# Reading the interface of a minibinder against an NTF2 family protein

The starting design was a 94-residue minibinder that laid its third and fourth helices against a nuclear transport factor 2 family protein from the Bacteroidota/Chlorobiota group.

Target: MKNYLLLIMSSLFILSCTIDKKESIPVKNIELAKKSFAAFNAHNWELQASFFSDTCKYLDPSYGDKHVVVNRKEKAIKYASLEQTSPDIKDSITNIFGYEDKVVIQFTSTGTAITEKGKYKWSVPICCVFTYKDGIVIVDETYYNRGK

Starting binder: SLEELLEKIKKLMKELEEKMPKVDVSKAFKLADEIMKEGKITLKEAIQLYAEVLPIYFEIYYIFPDDIDDEVEEEAEKLEREAFKLIREEVNKN

The predicted pose of the binder on its target:
Amino acid sequence: MKNYLLLIMSSLFILSCTIDKKESIPVKNIELAKKSFAAFNAHNWELQASFFSDTCKYLDPSYGDKHVVVNRKEKAIKYASLEQTSPDIKDSITNIFGYEDKVVIQFTSTGTAITEKGKYKWSVPICCVFTYKDGIVIVDETYYNRGK
Amino acid sequence: SLEELLEKIKKLMKELEEKMPKVDVSKAFKLADEIMKEGKITLKEAIQLYAEVLPIYFEIYYIFPDDIDDEVEEEAEKLEREAFKLIREEVNKN
């Protein structure tokens, strides 16, 4: 009788470990995504780009309607250029979660655009999906509403 | 070619100005015209032109959002992409 209880307890432990593995959130990739946003908010564009593959594919309205490969140097220059126009650019995470090789980040991008007509505050709610391989983003898919 | 890309950028800016007369393209247009007269571009100039295009883009979306239709939106996005293409070409030259 006592041996059956021990066997039952062992089976429950094994099943629990298997369930936890399947339900586990990719904690490492979520922390890397948070670090990439911290680098963005520090305006450290080379560090921010280093979280992404040099052959990362981007789906982003700023690149058109198809996936585009953009290297780290081009990415860093793009955001340095955005900083010239909006020196206070900031991406504030509102929600973040992940499963398997993907992390979904919901955030608000904000800044003050400097133009010849003056300064204009902008705020855009954005959703992006990072696909990871070996701790590096290999696909970055970004979705936002630009107006109307 | 550089001339073709700059002519496309200038054309897009003029089309946007015609559709949205309140949008100011003059600073970016003048810079693109100056680069065309030089017949060559540096990475610094490509970055400067892109930085002058971004205010046009922001005016369209955030100052005059009620005046946007599908054609204006497509042209504004294309203007930003074509201006960034100058940077991409200069970065990948070396």
């Amino acid at each position: 009788m006592k041996n059956y209880l021990l066997l039952i307890m062992s089976s429950l432990f094994i099943l629990s470990c298997t369930i936890d593995k399947k339900e586990s959130i990719p904690v490492k990739n979520i922390e890397l995504a948070k670090k990439s946003f911290a680098a963005f908010n520090a305006h450290n564009w080379e560090l921010q780009a280093s979280f992404f593959s040099d052959t990362c594919k981007y789906l982003d309205p700023s690149y058109g309607d198809k996936h585009v490969v953009v290297n780290r140097k081009e990415k860093a220059i793009k955001y340095a250029s955005l900083e010239q126009t909006s020196p206070d650019i900031k991406d504030s995470i509102t929600n973040i979660f992940g499963y398997e090789d993907k992390v979904v980040i919901q955030f608000t991008s904000t800044g003050t655009a400097i133009t010849e007509k003056g300064k204009y505050k902008w705020s855009v709610p954005i959703c992006c999906v990072f696909t990871y391989k070996d701790g590096i983003v290999i696909v970055d898919e970004t979705y936002y509403n630009r107006g109307k | 070619s550089l001339e073709e890309l700059l002519e496309k950028i200038k054309k897009l800016m003029k089309e946007l100005e015609e559709k949205m007369p309140k949008v100011d393209v003059s600073k970016a247009f003048k810079l693109a015209d100056e680069i065309m007269k030089e017949g060559k571009i540096t990475l610094k100039e490509a970055i400067q032109l892109y930085a002058e295009v971004l205010p046009i883009y922001f005016e369209i979306y955030y100052i005059f959002p009620d005046d946007i239709d599908d054609e204006v939106e497509e042209e504004a996005e294309k203007l930003e992409r074509e201006a960034f293409k100058l940077i991409r070409e200069e970065v990948n030259k070396n």

The binder's helix 3 offered mostly nonpolar side chains to target Leu82, Thr85, Ala113 and Trp122. Helix 4 covered target Tyr63 and formed salt bridges to target Glu74 and Arg146. All structures and outcomes here were computed, and none was measured. Each trial changed the best binder so far, called the parent.

## Trial 1

Binder Tyr57 went to Lys and Ile68 to Met. The tyrosine had hydrogen-bonded to target Arg146, while Ile68, in a loop, had no regular partner. Should the pair be adopted, the prediction ran, the target would be held about equally tightly, so the parent stayed.

Lys57 made no lasting contact, Met68 reached target Lys148, and binder Phe58 left target Trp122. Gains and losses may have cancelled.

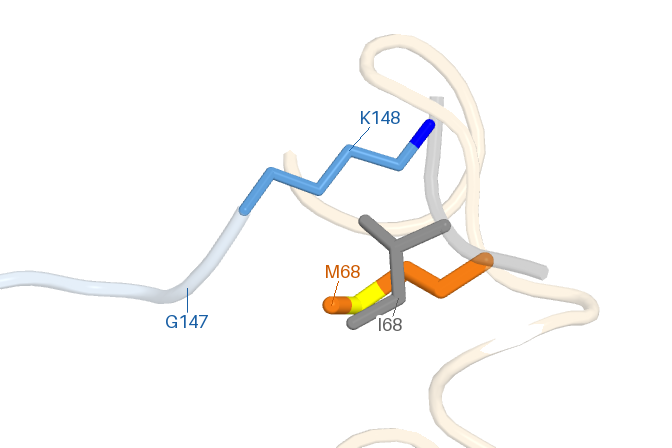
Ile68 to Met beside target Gly147 and Lys148, with the old side chain gray, the new one orange and target residues blue. These views use one predicted model apiece and draw its polar contacts as dashes; the text goes by what most predictions agree on, which may be fewer bonds.

## Trial 2

In helix 4, Glu80 went to Gln and Arg88 to Ser. Glu80 had paired with target Arg146, and Arg88 with target Glu74 and the Val69 backbone. The variant's predicted grip tightened, and it became the parent.

Gln80 hydrogen-bonded to the backbone of target Ser62, and Ser88 to target Glu74. Exposed salt bridges often contribute little, so neutral hydrogen bonds may have fitted better, though neither change could be credited alone.

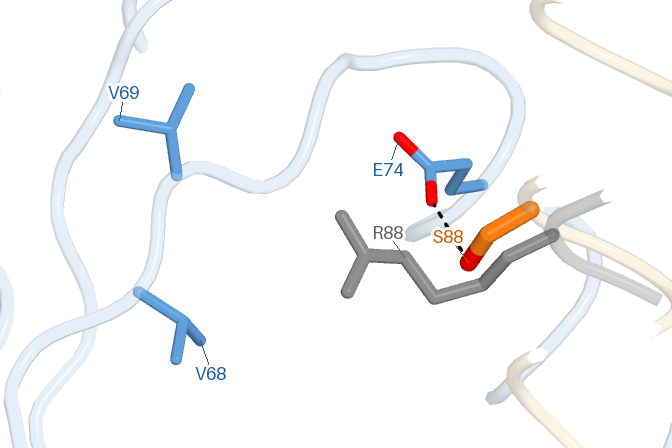
Arg88 to Ser with target Val68, Val69 and Glu74.

## Trial 3

Under evaluation was Leu54 to Phe, in helix 3, where the leucine had rested against target Ser81 and Leu82. The result was a looser predicted binder than the parent and was dropped.

Phe54 kept only Leu82, and binder Phe58 lost target Leu82 and Thr85. The larger ring probably crowded its neighbour one turn along.

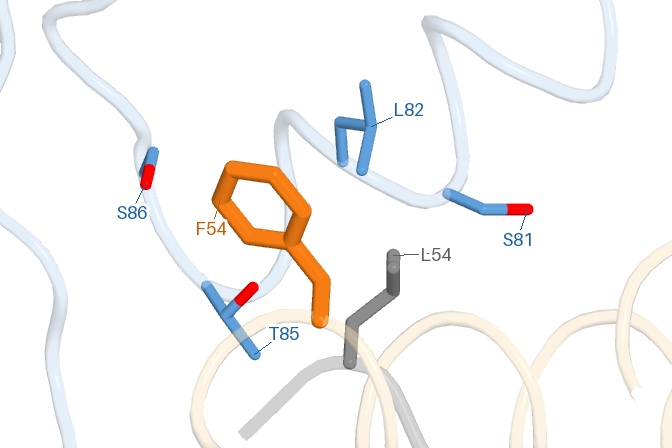
Leu54 to Phe among target Ser81, Leu82, Thr85 and Ser86.

## Trial 4

Leu54 to Phe came with Phe84 to Trp. Leu54 had touched target Ser81 and Leu82, and Phe84, in helix 4, target Tyr63, Glu74 and Lys78. Were both adopted, the target was expected to be held more weakly, so neither was kept.

Trp84 retained the same partners, but binder Phe58 again lost target Leu82, and binder Gln80 lost its hydrogen bond. The tryptophan apparently did not make up for the ring at 54.

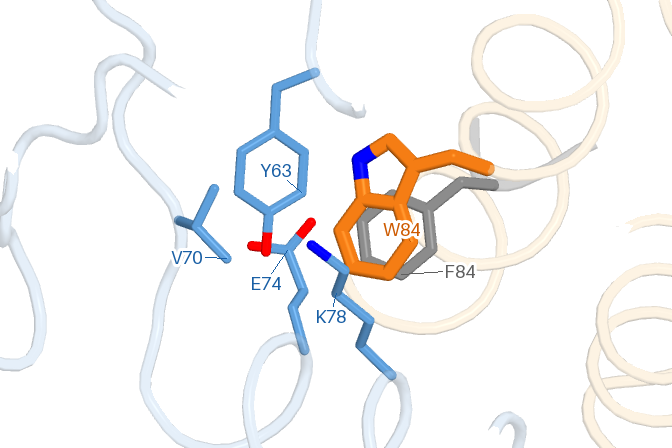
Phe84 to Trp with target Tyr63, Val70, Glu74 and Lys78.

## Trial 5

Lys27 in helix 2 went to Phe, and Tyr62 in helix 3 to Trp. The lysine had formed a salt bridge with target Glu116, and the tyrosine had leaned on target Tyr120 and Trp122. The modelled grip loosened greatly, and the parent stayed.

No reliable binding arrangement emerged. The lost charge pair or the bulkier ring at 62 could have been responsible.

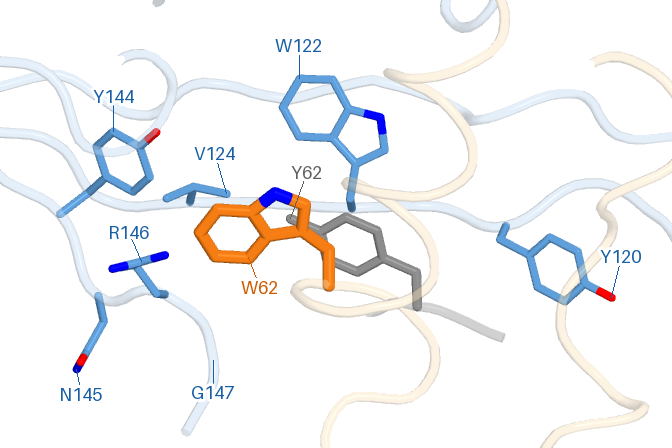
Tyr62 to Trp near target Tyr120, Trp122, Val124 and Arg146.

## Trial 6

Next came Tyr61 to Gly in helix 3 and Arg81 to Gln in helix 4. Tyr61 had lain against target Arg146, and Arg81 across target Ser62, Tyr63 and Gly64. The result was predicted to bind more tightly than the parent and replaced it.

Gly61 only grazed target Gly147. Gln81 kept target Tyr63 and hydrogen-bonded to the backbone of target Pro61. That bond may have helped, as may the room freed at 61, but the two were not separated.

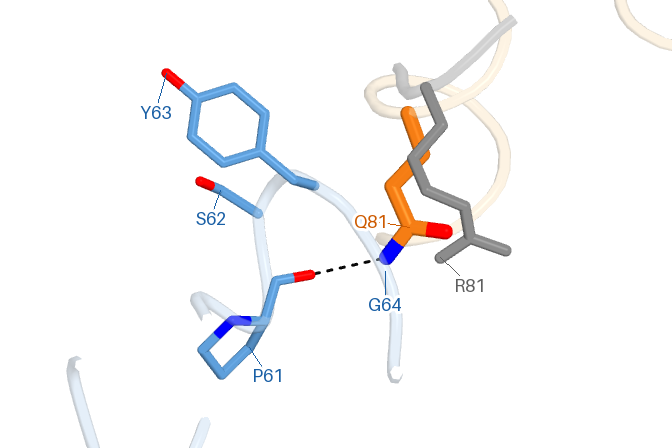
Arg81 to Gln alongside target Pro61, Ser62, Tyr63 and Gly64.

## Trial 7

Tyr57 in helix 3 went to Met, and Glu90 in helix 4 to Ala. Neither had consistently touched the target in this parent. With these adopted, the computed hold would be far weaker, so both were discarded.

Met57 just brushed target Arg146, Ala90 found no partner, the binder shifted, and its Gln80 lost the bond to target Ser62. The local contacts did not explain so large an effect.

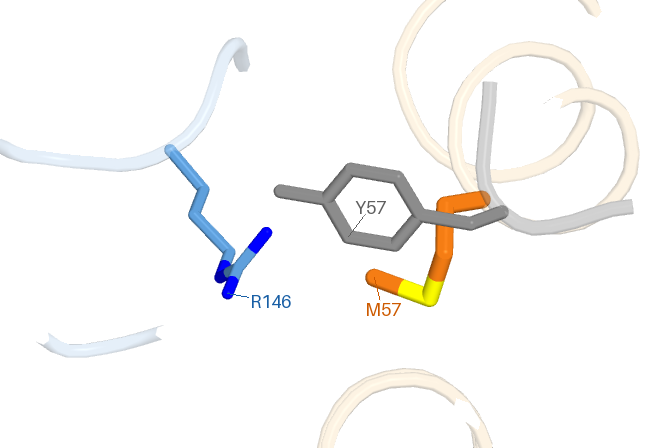
Tyr57 to Met next to target Arg146.

## Trial 8

Phe58 in helix 3 went to Ile. Its ring had nestled among target Leu82, Thr85, Ala113 and Trp122. The predicted grip loosened sharply, and Phe58 stayed.

The variant could not be placed on the target with confidence. A shorter, branched side chain probably could not span this largely nonpolar patch.

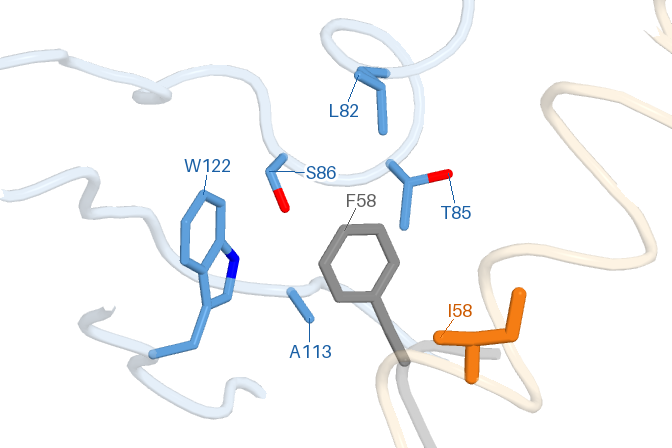
Phe58 to Ile, overlaid on the parent's pose, with target Leu82, Thr85, Ala113 and Trp122.

## Trial 9

Leu54 to Phe was evaluated on the newer parent, where the leucine still met target Ser81 and Leu82. This gave a far looser binder in the prediction and was set aside.

Phe54 touched only Leu82, while binder Phe58 lost target Leu82, Thr85 and Ala113. New contacts from binder Tyr50 and Ala51 seemingly could not repay the unseating of that ring.

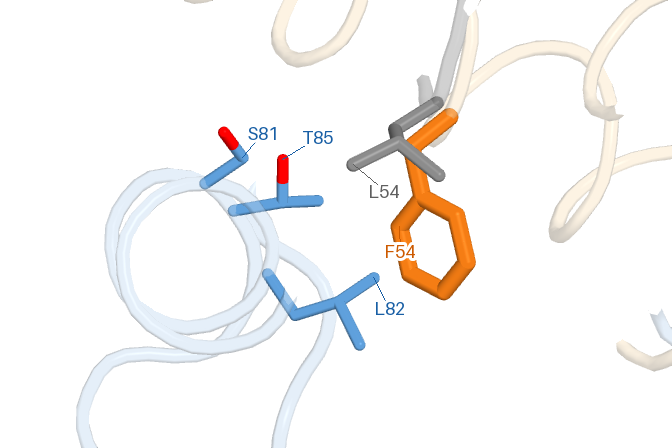
Leu54 to Phe against target Ser81, Leu82 and Thr85.

## Trial 10

Glu59 in helix 3 went to Gln, and Ser88 back to Arg. Glu59 had touched target Thr115, and Ser88 had hydrogen-bonded to target Glu74. Should both be adopted, the target was predicted to be held far more weakly, so the parent stood.

Gln59 moved onto target Tyr120, Arg88 regained its original partners, and binder Phe58 lost target Thr85. Restoring a salt bridge was no guarantee of benefit, although either change could have caused the drop.

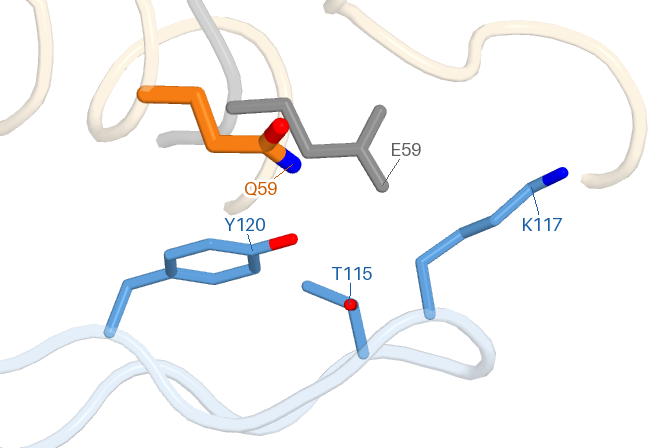
Glu59 to Gln with target Thr115, Lys117 and Tyr120.

## Trial 11

In helix 4, Glu77 went to Arg and Gln81 back to Arg. Glu77 had formed a salt bridge with target Arg146, and Gln81 had engaged target Pro61 and Tyr63. The computed grip slackened severely, and neither change was retained.

Arg77 scarcely reached target Pro61, Arg81 lay on target Tyr63 and Gly64, and the backbone bonds from binder positions 80 and 81 disappeared. Binder Glu73 took over target Arg146. The missing bonds and added positive charge near that arginine were both plausible causes.

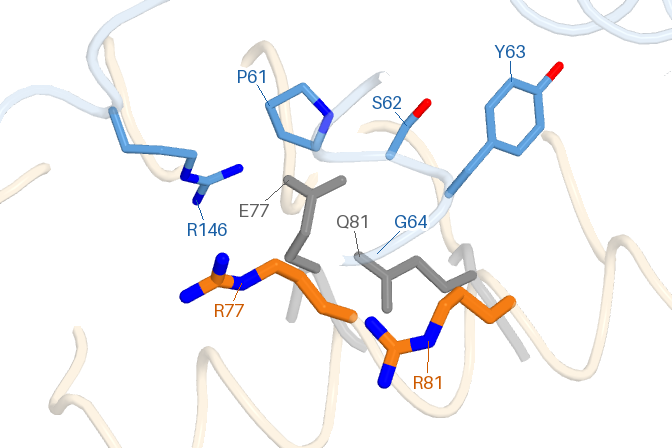
Gln81 to Arg and Glu77 to Arg with target Pro61 through Gly64 and Arg146.

## Trial 12

The change under test was Pro55 to Gln, in helix 3, where the proline had only skimmed target Thr85. The result was a looser modelled binder than the parent, so proline stayed.

Gln55 gained contact with target Thr115, which did not explain the loss. Proline may have shaped the helix in a way that suited this surface.

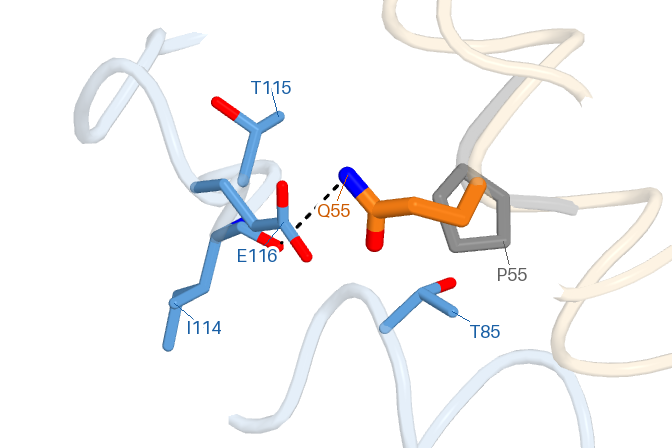
Pro55 to Gln near target Thr85, Ile114, Thr115 and Glu116.

## Trial 13

Binder Tyr62 went to Phe and Phe84 to Glu. The former had touched target Trp122, and the latter target Tyr63, Glu74 and Lys78. Were these adopted, the expected hold would be far weaker, and they were dropped.

No dependable complex was found. Replacing a ring with an acid beside target Glu74 seemed the likelier cause, though losing the hydroxyl at 62 could have contributed.

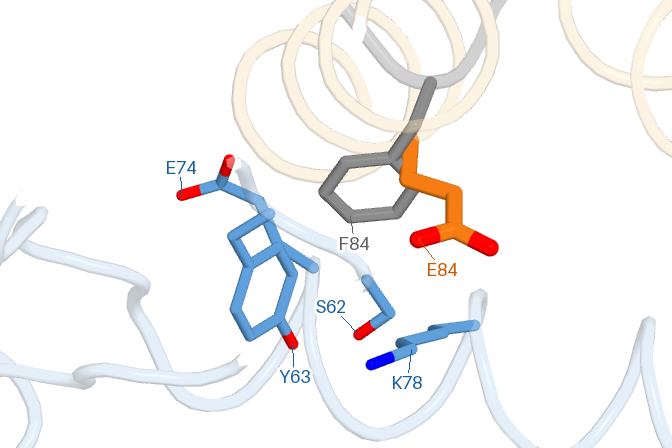
Phe84 to Glu, overlaid on the parent's pose, with target Ser62, Tyr63, Glu74 and Lys78.

## Trial 14

Binder loop residue Lys22 went to Gln, and Ala51 in helix 3 to Phe. Lys22 had made a backbone hydrogen bond to target Lys117, while Ala51 had lightly touched target Gln84 and Thr85. The predicted grip loosened drastically, and the parent remained.

The binder's placement was too uncertain to read contacts. A rigid ring may not have fitted at 51, but the loop change could not be ruled out.

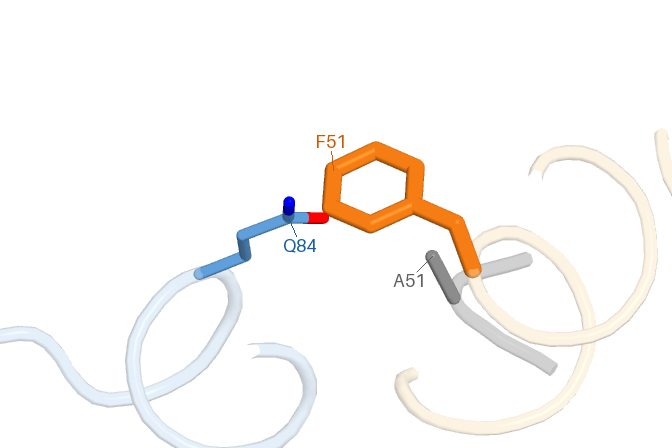
Ala51 to Phe, overlaid on the parent's pose, beside target Gln84.

## Trial 15

Here binder Ala51, with its marginal contact to target Gln84 and Thr85, went to Lys. The result was a tighter predicted binder than the parent and was carried forward.

Lys51 settled against target Ser81 and Gln84. Its flexible chain likely reached a polar surface that alanine was too short to cover, bending where a ring could not.

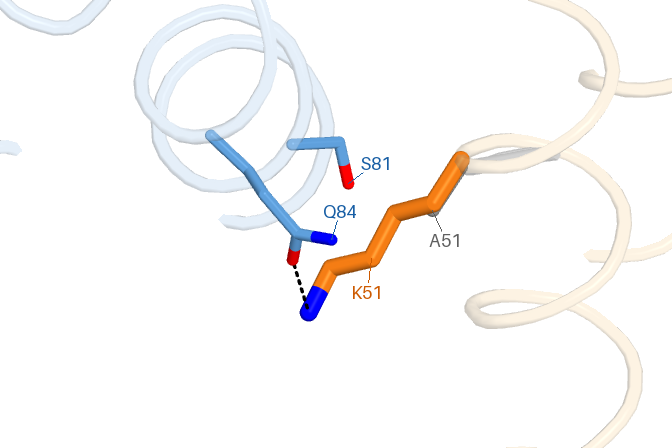
Ala51 to Lys with target Ser81 and Gln84.

## Trial 16

Binder Met20 went to Ser and Glu77 to Asp. Met20, in a loop, had no regular target contact, and Glu77 had paired with target Arg146. Should both be adopted, the modelled hold would be about as tight, so the parent was kept.

Ser20 also lacked a partner, and Asp77 preserved the salt bridge. Charge appeared to matter more than length there.

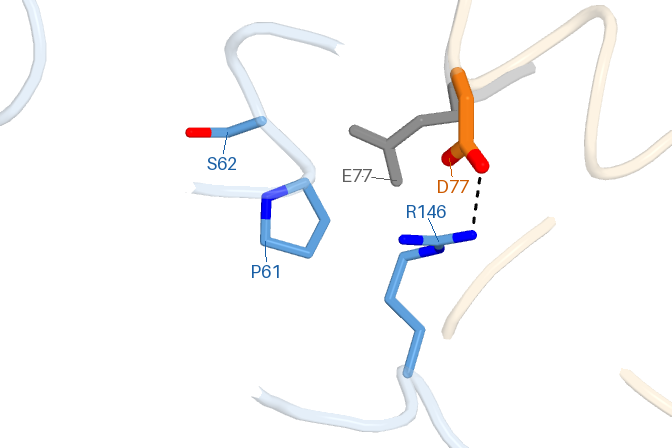
Glu77 to Asp with target Pro61, Ser62 and Arg146.

## Trial 17

Phe58 to Ile was tried on the Lys51 parent, where the ring still met target Leu82, Thr85, Ala113 and Trp122. The computed grip loosened greatly, and the change was rejected.

Ile58 kept only Ala113, and binder Tyr62 lost target Val124. Being hydrophobic was apparently not enough without the ring's reach.

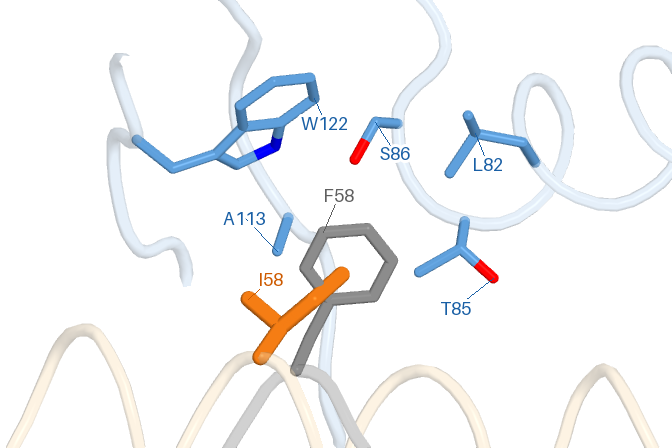
Phe58 to Ile among target Leu82, Thr85, Ser86, Ala113 and Trp122.

## The resulting design and what the target wanted

The best design came from trial 15 and was predicted to bind far better than the start. It carried Ala51 to Lys, Tyr61 to Gly, Glu80 to Gln, Arg81 to Gln and Arg88 to Ser.

Final binder: SLEELLEKIKKLMKELEEKMPKVDVSKAFKLADEIMKEGKITLKEAIQLYKEVLPIYFEIGYIFPDDIDDEVEEEAEKLQQEAFKLISEEVNKN

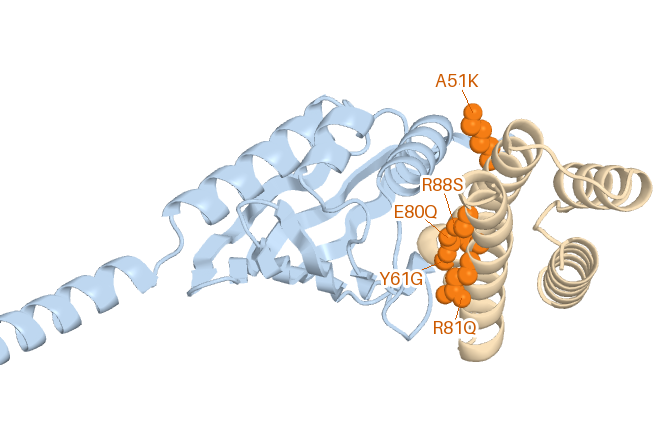
The whole final complex, with the target pale blue, the binder pale orange and side chains that differ from the start as orange spheres.

On the binder's helix 3, the predictions favored Phe58 spanning target Leu82, Thr85, Ala113 and Trp122, supported by a modest-sized Leu54, Pro55 and a flexible Lys51. Single changes backed each of these. Binder Tyr62 extended the patch over target Trp122 and Val124.

On helix 4, where the evidence came from paired changes, they favored an aromatic ring at 84 against target Tyr63 and an acid at 77 for target Arg146. Neutral polar residues completed the face, with glutamines at 80 and 81 bonding to the target backbone and serine at 88 to target Glu74.

The clearest things to avoid were shrinking Phe58 to isoleucine, crowding it with phenylalanine at 54, and swapping Pro55 for glutamine. More tentatively, the predictions also disfavored a ring at 51, tryptophan at 62, a positive charge at 77 and an acid at 84.